Substitutions in an antibody against yeast LST7

The target was LST7, a protein from Saccharomyces cerevisiae. The site on it combined a strand, neighbouring loops rich in acidic residues, and a helix bearing positive charges.

Target sequence: MSSTVISLAHFCDKHGPRIISVTQSAEKGTLGEELLVPDYPTESYCESCLLQFPEESTRSMRCFIEDVPFITTQYSSIRYQLLNSIIKRAFSEETMIYDNMPFIFFDDLRGLNLVIGFKLYDENARGNERRYCFILTVDSRSHDDSMKMLSEHWNFIIGGFDKMIAYIKNIHKSEFLGKNKTVENNLETLNNNAFIGSYLRANKSKFGRNLVSLTDDKFLFVRIHKWNSFLLHTVMNENKLP

Starting antibody Fv: VH: QITLKESGPTLVKPTQTLTLTCTFSGFSLLTSGVSVSWIRQPPGKALEWLALIYWDRSKYYNPSLKSRLTVTKDTSKNQVVLTMTNMDPVDTATYYCARLEDYTYFDYWGQGTLVTVSS VL: DIQMTQSPSSLSTSVGDRVTITCRASQGISSYLAWYQQKPGKAPKLLIYEASSLESGVASRFSGSGSGTDFTFTISSLQPEDVATYFCQQFYSYPRTFGQGTKLEIK

In silico complex, binder last:
């Protein structure tokens, strides 16, 4: 069986489409060490592109569910070029409207992909928005097998992505409102228009922020790893149900 | 069932080196964000975190005691070992090992072992 | 190091009463705080994580609140089995640090 992966990607103002994290499984009973990628050159990544765990030097995470290892990394050394092609296609799709509406695409090069896009406010970002998506990629040689797996798990996968996106949006909204309450009130009192917002943004650094910073949740990628590992494990087990 | 148990000497003389072993079951130190930590509690006093070791052999020590502490692991035996040098009567305490999950807090504790430092 | 200061250091009250214990961090720690119960001669037991989330299997009379530097732990209706010392612990940074504890007794 071809392996299935979940990716989180964004559209970086500086770098274009970039993968932030990939969650994938290794064979049951193994340690999955071949999926643990060597040291990352973090100096070459902007803050918004970086996978950031609570332990500063850590760029990968591994857990085990019923003896199956699940690994989250910034890159998939096995599938790097394929995944880059997938996210370029995903962010170029005119039908992606970043409102939690899923879409799928399939071709011989990229396999079957289920995409859900979402947006977060970031005053450091172009247009004050950061664009993200979660992608389930079914890497199978058979289109029929891939579509069968997706159709059997459609509601579960979409519901799972929706729950994580809602979590991210809720804690981002709480962080933004908590820090910007005084500024928002002053803008409404003095001048409630987009010009003041644009002026304030022009006076700041051009570096977009990491999801950890946008949510003020240093454990965010731990939560994403565990959730995506759970989603993948469930899909793998339900394909093997009696 | 997750369990941890401390073992080692209960009486140590001043200047000697203390070696404690934590033996655990029900989880693996191969999971990221999971550690076994050492925490001590002098009689009637607050808990003091000593050290931890993660799946990738990353180690963290309490800065006030760093020069005296060494933590190691044997993942295949589910054991973590604390070594503390130059023991002093003020180091008399109950020593616990505990599991830290997801880089956060201590969700499972051993029962503790009292170590008395006296001549 | 982040210092954790608890108040009060001891408390004596009646079964059924509401108990409130506070914990203050020497700097902002967001919501990265846990509360533990330690009965005499026993290891600590986790009750509350991330300031307000109840650990599985813990009675609903226990609760927590707060963020930043000021945190509160509450027992809505004290029970006899709640006689213990209660500790807060920050997990914002290393070293992990604990409050000095609040000894809870029944009159």
């Amino acid at each position: 069986m071809s392996s299935t992966v979940i990716s989180l990607a964004h559209f970086c103002d500086k770098h274009g489409p970039r993968i932030i994290s990939v969650t994938q499984s290794a064979e049951k009973g193994t340690l999955g060490e071949e999926l643990l990628v060597p040291d990352y050159p973090t100096e070459s990544y902007c803050e918004s592109c970086l996978l950031q765990f609570p332990e500063e030097s850590t760029r990968s995470m591994r857990c085990f569910i019923e003896d199956v290892p699940f690994i989250t990394t910034q890159y998939s050394s096995i599938r790097y070029q394929l995944l880059n092609s997938i996210i370029k296609r995903a962010f170029s799709e005119e039908t992606m409207i970043y409102d939690n509406m899923p879409f799928i695409f399939f071709d011989d090069l990229r396999g079957l992909n289920l995409v859900i896009g979402f947006k977060l406010y970031d005053e450091n970002a172009r247009g004050n928005e950061r664009r993200y998506c979660f992608i389930l990629t079914v890497d199978s040689r058979s289109h029929d097998d891939s579509m069968k797996m997706l159709s059997e798990h459609w509601n579960f996968i979409i519901g799972g992505f929706d729950k994580m996106i809602a979590y991210i949006k809720n804690i981002h909204k709480s962080e933004f409102l908590g820090k910007n309450k005084t500024v928002e009130n002053n803008l409404e009192t003095l001048n409630n228009n987009a010009f003041i917002g644009s002026y304030l943004r022009a006076n700041k650094s051009k570096f977009g922020r990491n999801l950890v910073s946008l949510t003020d949740d240093k454990f965010l990628f731990v939560r994403i790893h565990k959730w995506n590992s759970f989603l993948l494990h469930t899909v793998m087990n339900e394909n093997k149900l009696p | 069932q997750i369990t941890l148990k401390e073992s080692g000497p209960t009486l140590v003389k001043p200047t000697q080196t203390l070696t404690l072993t934590c033996t655990f079951s029900g989880f693996s130190l191969l999971t990221s964000g999971v550690s076994v930590s050492w925490i001590r509690q002098p009689p009637g006093k607050a808990l003091e975190w000593l050290a931890l070791i993660y799946w990738d052999r990353s180690k963290y020590y309490n800065p006030s005691l760093k020069s005296r502490l060494t933590v190691t692991k044997d993942t295949s035996k589910n054991q973590v070992v604390l070594t503390m040098t130059n023991m002093d009567p003020v180091d008399t305490a109950t020593y616990y090992c505990a599991r830290l999950e997801d880089y956060t807090y201590f969700d499972y504790w051993g029962q503790g072992t009292l170590v008395t430092v006296s001549s | 190091d982040i210092q954790m200061t608890q108040s009060p250091s001891s408390l004596s009250t009646s079964v059924g009463d509401r108990v409130t214990i506070t914990c203050r961090a020497s700097q902002g720690i967001s919501s990265y705080l846990a509360w533990y119960q330690q009965k005499p001669g026993k290891a600590p037991k986790l009750l509350i994580y991330e300031a307000s989330s109840l650990e599985s299997g813990v009675a609903s009379r226990f609760s927590g609140s707060g963020s930043g530097t000021d945190f509160t732990f509450t027992i809505s209706s004290l029970q006899p089995e709640d006689v213990a010392t209660y500790f807060c612990q920050q997990f914002y940074s290393y070293p992990r640090t604990f409050g000095q504890g609040t000894k809870l007794e029944i009159k």

All structures and outcomes here were computer predictions, with nothing measured at the bench. Residues were numbered sequentially along each chain, not by an antibody scheme.

At the start, heavy L30, T31 and S32 lay along the target strand from M61 to F64, and heavy Y60 met target E55. Both chains gathered around target F219, while acidic antibody residues paired with target R223 and K226. This design was the first lead.

1. The first mutant combined L to R at heavy position 30, S to K at heavy 58, and S to N at light 30. The leucine had rested against target L31 and F64, heavy S58 had no lasting contact, and light S30 grazed target D216. Affinity was estimated to be far lower than the current lead's. No reliable bound structure emerged to explain why, and the mutant was dropped.

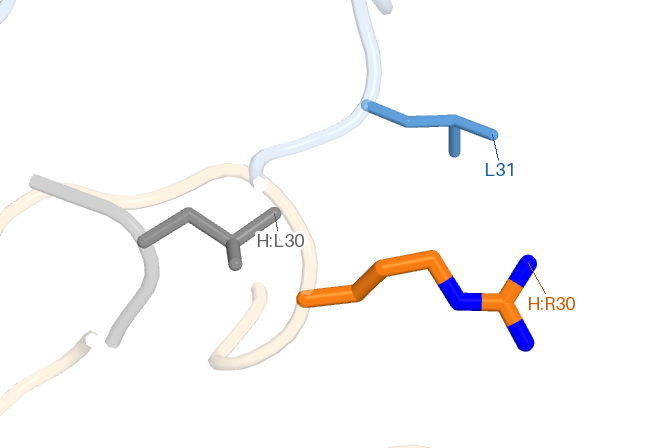
L to R at heavy 30 near target L31, with the old binder overlaid on the new pose, the old side chain gray, the new one orange and the target blue. Here and below, any dashes link polar atoms that lie close in one sampled model; only those that persist from model to model count as bonds in the text.

2. Next came S to G at heavy position 37 and L to S at heavy 52, neither of which regularly touched the target. With both present, the antibody's hold was predicted to loosen greatly, so the lead stayed. The complex could not be modelled with confidence. Possibly the smaller residues removed support beneath the binding loops.

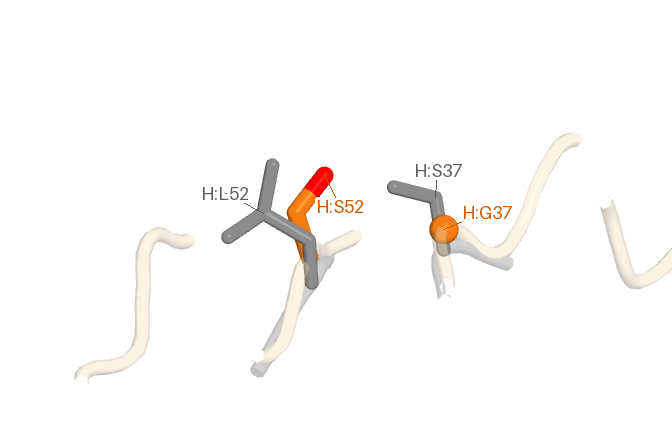
S to G at heavy 37 and L to S at heavy 52, with the old binder overlaid on the new pose and no target residue close enough to draw.

3. This mutant paired S to R at heavy position 58, previously out of contact, with E to Q at heavy 101, which had formed a salt bridge with target K226. The prediction amounted to a neutral change, and neither was kept. The arginine lay against target E55 and hydrogen-bonded to S57 and T58, while the glutamine only brushed K226. The gain may have offset the loss.

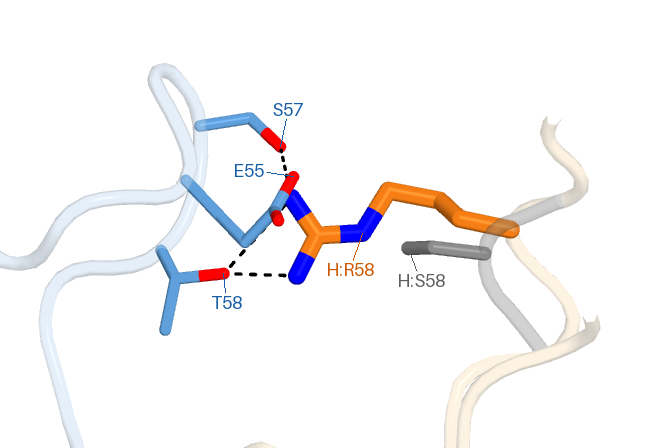
S to R at heavy 58, with target E55, S57 and T58.

4. A single substitution followed, Y to H at heavy position 60, where tyrosine had leaned on target E55 and hydrogen-bonded to it. Estimated affinity was higher, and this became the current lead. Histidine made the same contacts, so these did not explain the gain, though its smaller ring may have fitted more comfortably beside the glutamate.

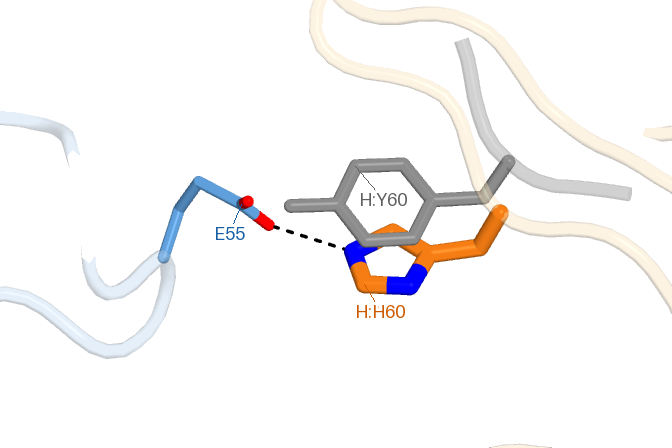
Y to H at heavy 60, with target E55.

5. Then S to N at light position 30 was tried alone, the serine having no stable contact in the current lead. With asparagine there, the hold was expected to tighten slightly, and it was carried forward. It hydrogen-bonded to both the backbone and side chain of target D216, probably because its amide reached farther than serine's hydroxyl.

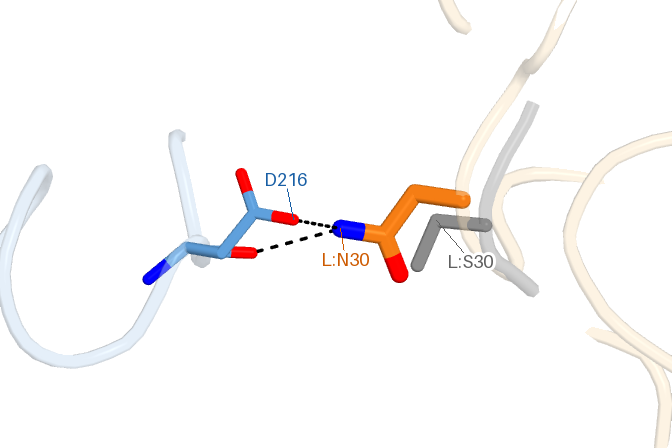
S to N at light 30, with target D216.

6. The heavy chain next received D to E at position 56, R to G at 57, and Y to S at 108. The aspartate had skimmed target T58, and the others had no regular partner. The computed effect was neutral, leaving the lead unchanged. Heavy E56 sat near the like charge of target E55, and the other two remained out of contact. Any repulsion was apparently small or compensated.

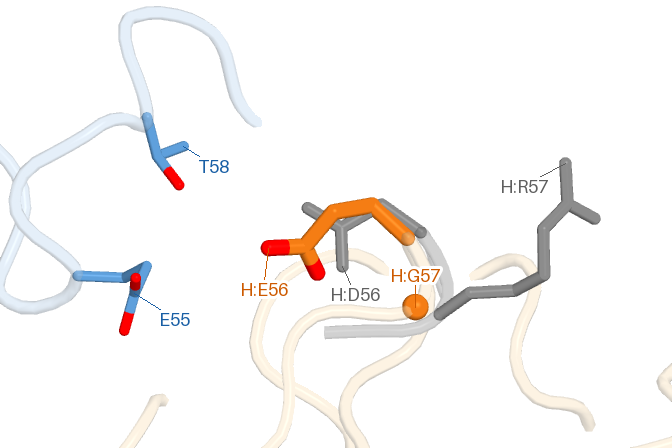
D to E at heavy 56 and R to G at heavy 57, with target E55 and T58.

7. This mutant carried L to D at heavy position 30 and T to F at heavy 31, which had touched target F64 and C63 respectively. Its affinity was estimated to be far below the current lead's, and it was set aside. Phenylalanine now met target L31 and F64, while aspartate kept only the backbone hydrogen bond to target R62. Heavy S32 lost its hydrogen bonds to R62 and its contact with M61, suggesting that the pair had shifted the loop along the target strand.

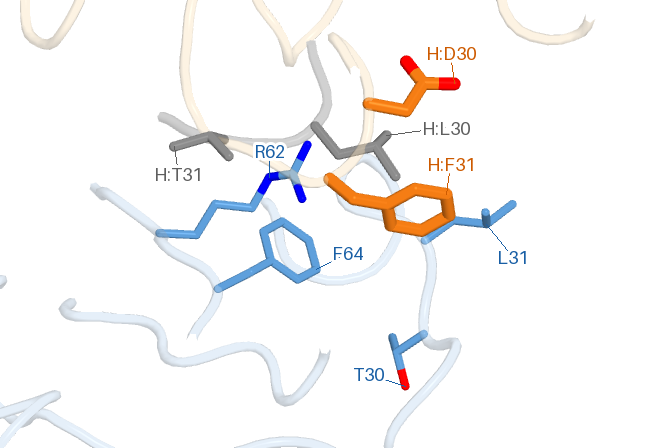
T to F at heavy 31 and L to D at heavy 30, with target T30, L31, R62 and F64 and the old binder overlaid on the new pose.

8. Here L to S at heavy position 30 accompanied H to Y at heavy 60. Leucine had contacted target R62 and F64, and histidine target E55. Given both substitutions, the hold was predicted to loosen, and the lead stood. The new residues kept the same partners, leaving the cause unclear, although the mutant had given up the previously helpful histidine.

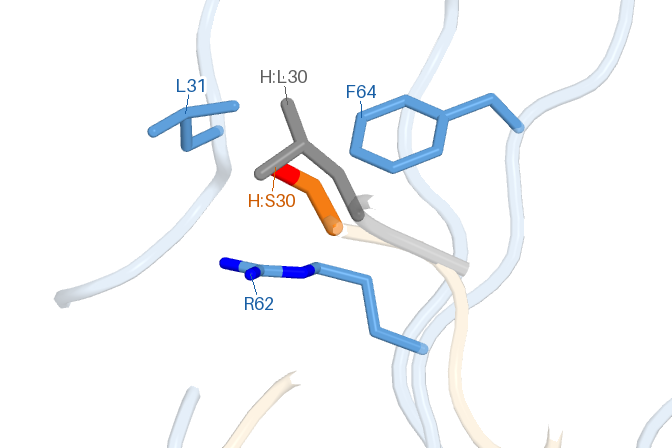
L to S at heavy 30, with target L31, R62 and F64.

9. The reversal, H to Y at heavy position 60 beside target E55, was then tested alone. The prediction was a probable setback, so histidine stayed. Tyrosine again touched and hydrogen-bonded to E55. The direction agreed with the fourth mutant and suggested that serine need not account for the whole loss in the eighth.

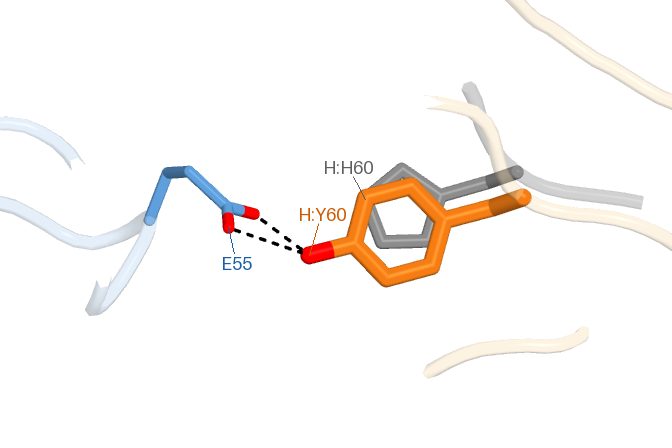
H to Y at heavy 60, with target E55.

10. Four heavy substitutions came together: L to R at position 30, D to E at 56, S to K at 58, and E to Q at 101. Leucine had met target R62 and F64, aspartate had grazed T58, serine had been free, and glutamate had paired with K226. Estimated affinity rose, and this became the current lead. Heavy R30 kept the backbone bond to target R62 and lay against L31 and F64, plausibly using its long hydrocarbon stem. Heavy E56 hydrogen-bonded to target T58, while heavy K58 touched target E55 and bonded to the backbone of target E56. Heavy Q101 hardly reached K226. Better engagement of the acidic loop may have helped, but no substitution could be credited alone. All four had appeared in neutral or much poorer mutants, so context seemed to matter.

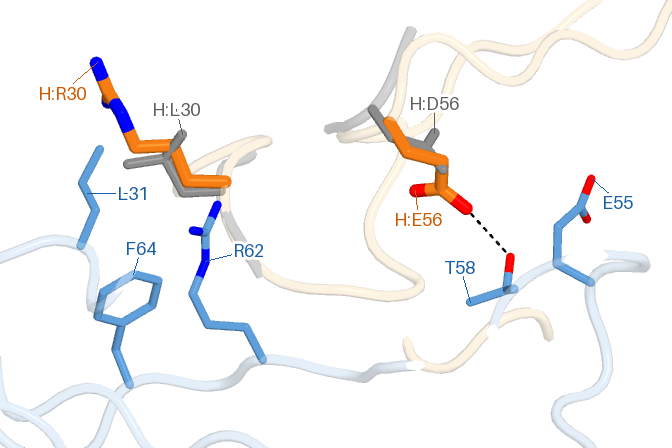
L to R at heavy 30 and D to E at heavy 56, with target L31, E55, T58, R62 and F64.

11. Next was H to R at heavy position 60, replacing the ring that bonded to target E55. With arginine present, the hold was expected to loosen sharply, and histidine was retained. Arginine formed salt bridges with target E55 and E56, but heavy R30 lost target L31 and R62, and heavy T31 lost C63. Accommodating the longer side chain may have pulled the antibody out of line with the strand.

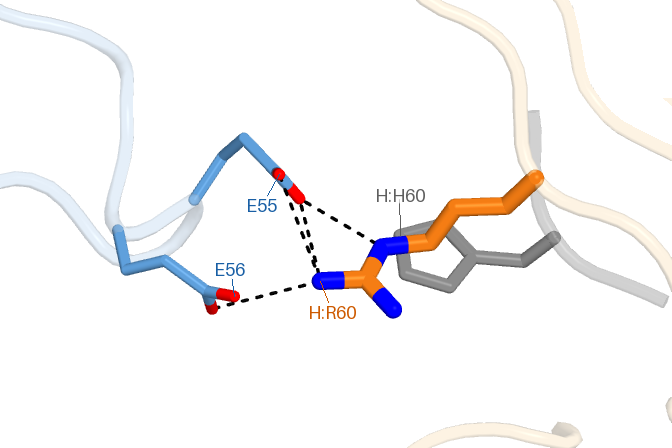
H to R at heavy 60, with target E55 and E56.

12. This mutant joined T to Q at heavy position 104, which had rested on target F219, with E to Q at light 55, which had no persistent contact. The computed result was a large setback, and neither was adopted. Heavy Q104 still touched F219 and light Q55 remained free, but heavy R30 and T31 slipped from target R62 and C63. Extra bulk beside F219 might have tilted the antibody, though the light substitution could also have contributed.

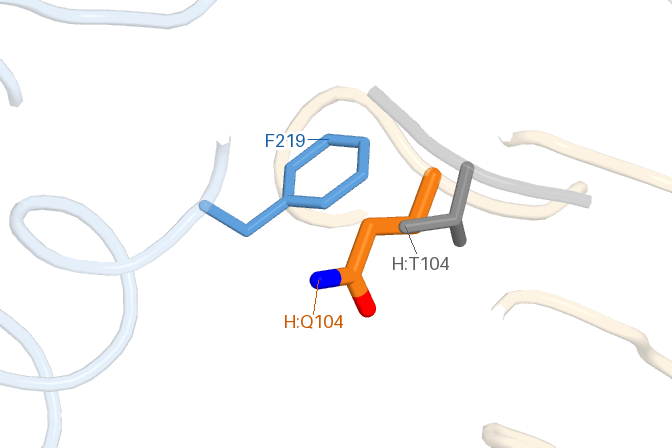
T to Q at heavy 104, with target F219.

13. Then came Y to R at heavy position 54 and Q to W at heavy 101. Tyrosine had lain against target E55, and glutamine had just reached target K226. Affinity was estimated to be much lower, so the lead stood. No trustworthy pose was found, and the contacts therefore offered no explanation.

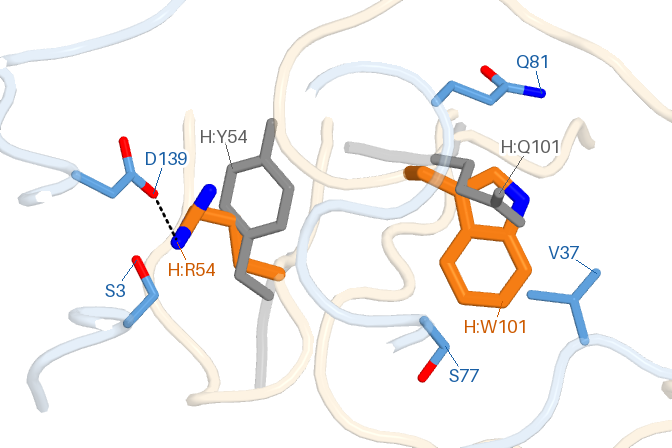
Q to W at heavy 101 and Y to R at heavy 54, with target S3, V37, S77, Q81 and D139 and the old binder overlaid on the new pose.

14. Another mutant combined H to R at heavy position 60 with T to Q at heavy 104, whose partners had been target E55 and F219. With both in place, the predicted hold loosened greatly, and the pair was discarded. Arginine made a salt bridge with E55 and glutamine stayed on F219, but contacts with target M61, R62 and C63 were lost. Arginine alone had done similar damage, so it may have been sufficient here.

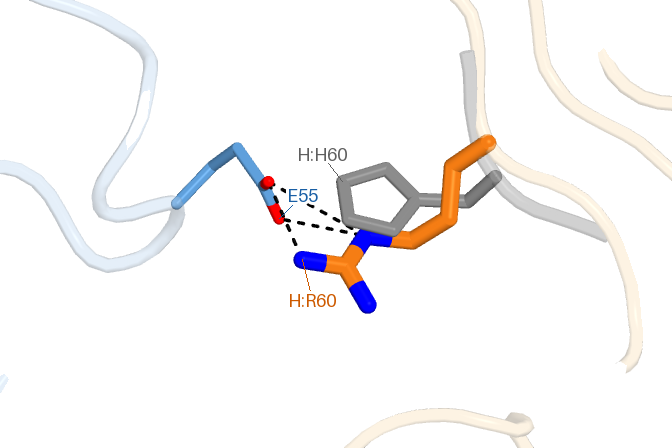
H to R at heavy 60, with target E55 and the old binder overlaid on the new pose.

The best design overall was the tenth mutant, predicted to bind far better than the start. It carried heavy R30, E56, K58, H60 and Q101, together with light N30.

Final sequence: VH: QITLKESGPTLVKPTQTLTLTCTFSGFSLRTSGVSVSWIRQPPGKALEWLALIYWERKKHYNPSLKSRLTVTKDTSKNQVVLTMTNMDPVDTATYYCARLQDYTYFDYWGQGTLVTVSS VL: DIQMTQSPSSLSTSVGDRVTITCRASQGINSYLAWYQQKPGKAPKLLIYEASSLESGVASRFSGSGSGTDFTFTISSLQPEDVATYFCQQFYSYPRTFGQGTKLEIK

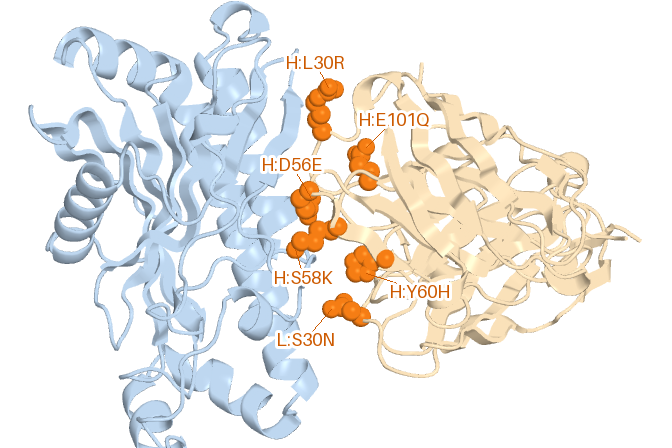
The whole final complex, with the target pale blue, the antibody pale orange and side chains that differ from the start as orange spheres.

So what did this target want? The predictions favored heavy 30 to 32 lying along the target strand and bonding to R62, with arginine or leucine at 30 followed by small threonine and serine. At the acidic loop, they preferred histidine at heavy 60, accompanied in the best design by heavy Y54, E56 and K58. Target F219 stayed surrounded by compact heavy T104 and aromatic light Y32 and F91, and asparagine at light 30 added a little near target D216. Acidic heavy D102 and light E50 matched target K226 and R223, though neither was varied.

The predictions argued against arginine at heavy 60 and, from combined substitutions only, against aspartate and phenylalanine at heavy 30 and 31, smaller residues at heavy 37 and 52, arginine and tryptophan at heavy 54 and 101, and glutamine at heavy 104. Above all, they favored keeping the strand contacts over gaining a salt bridge at their expense.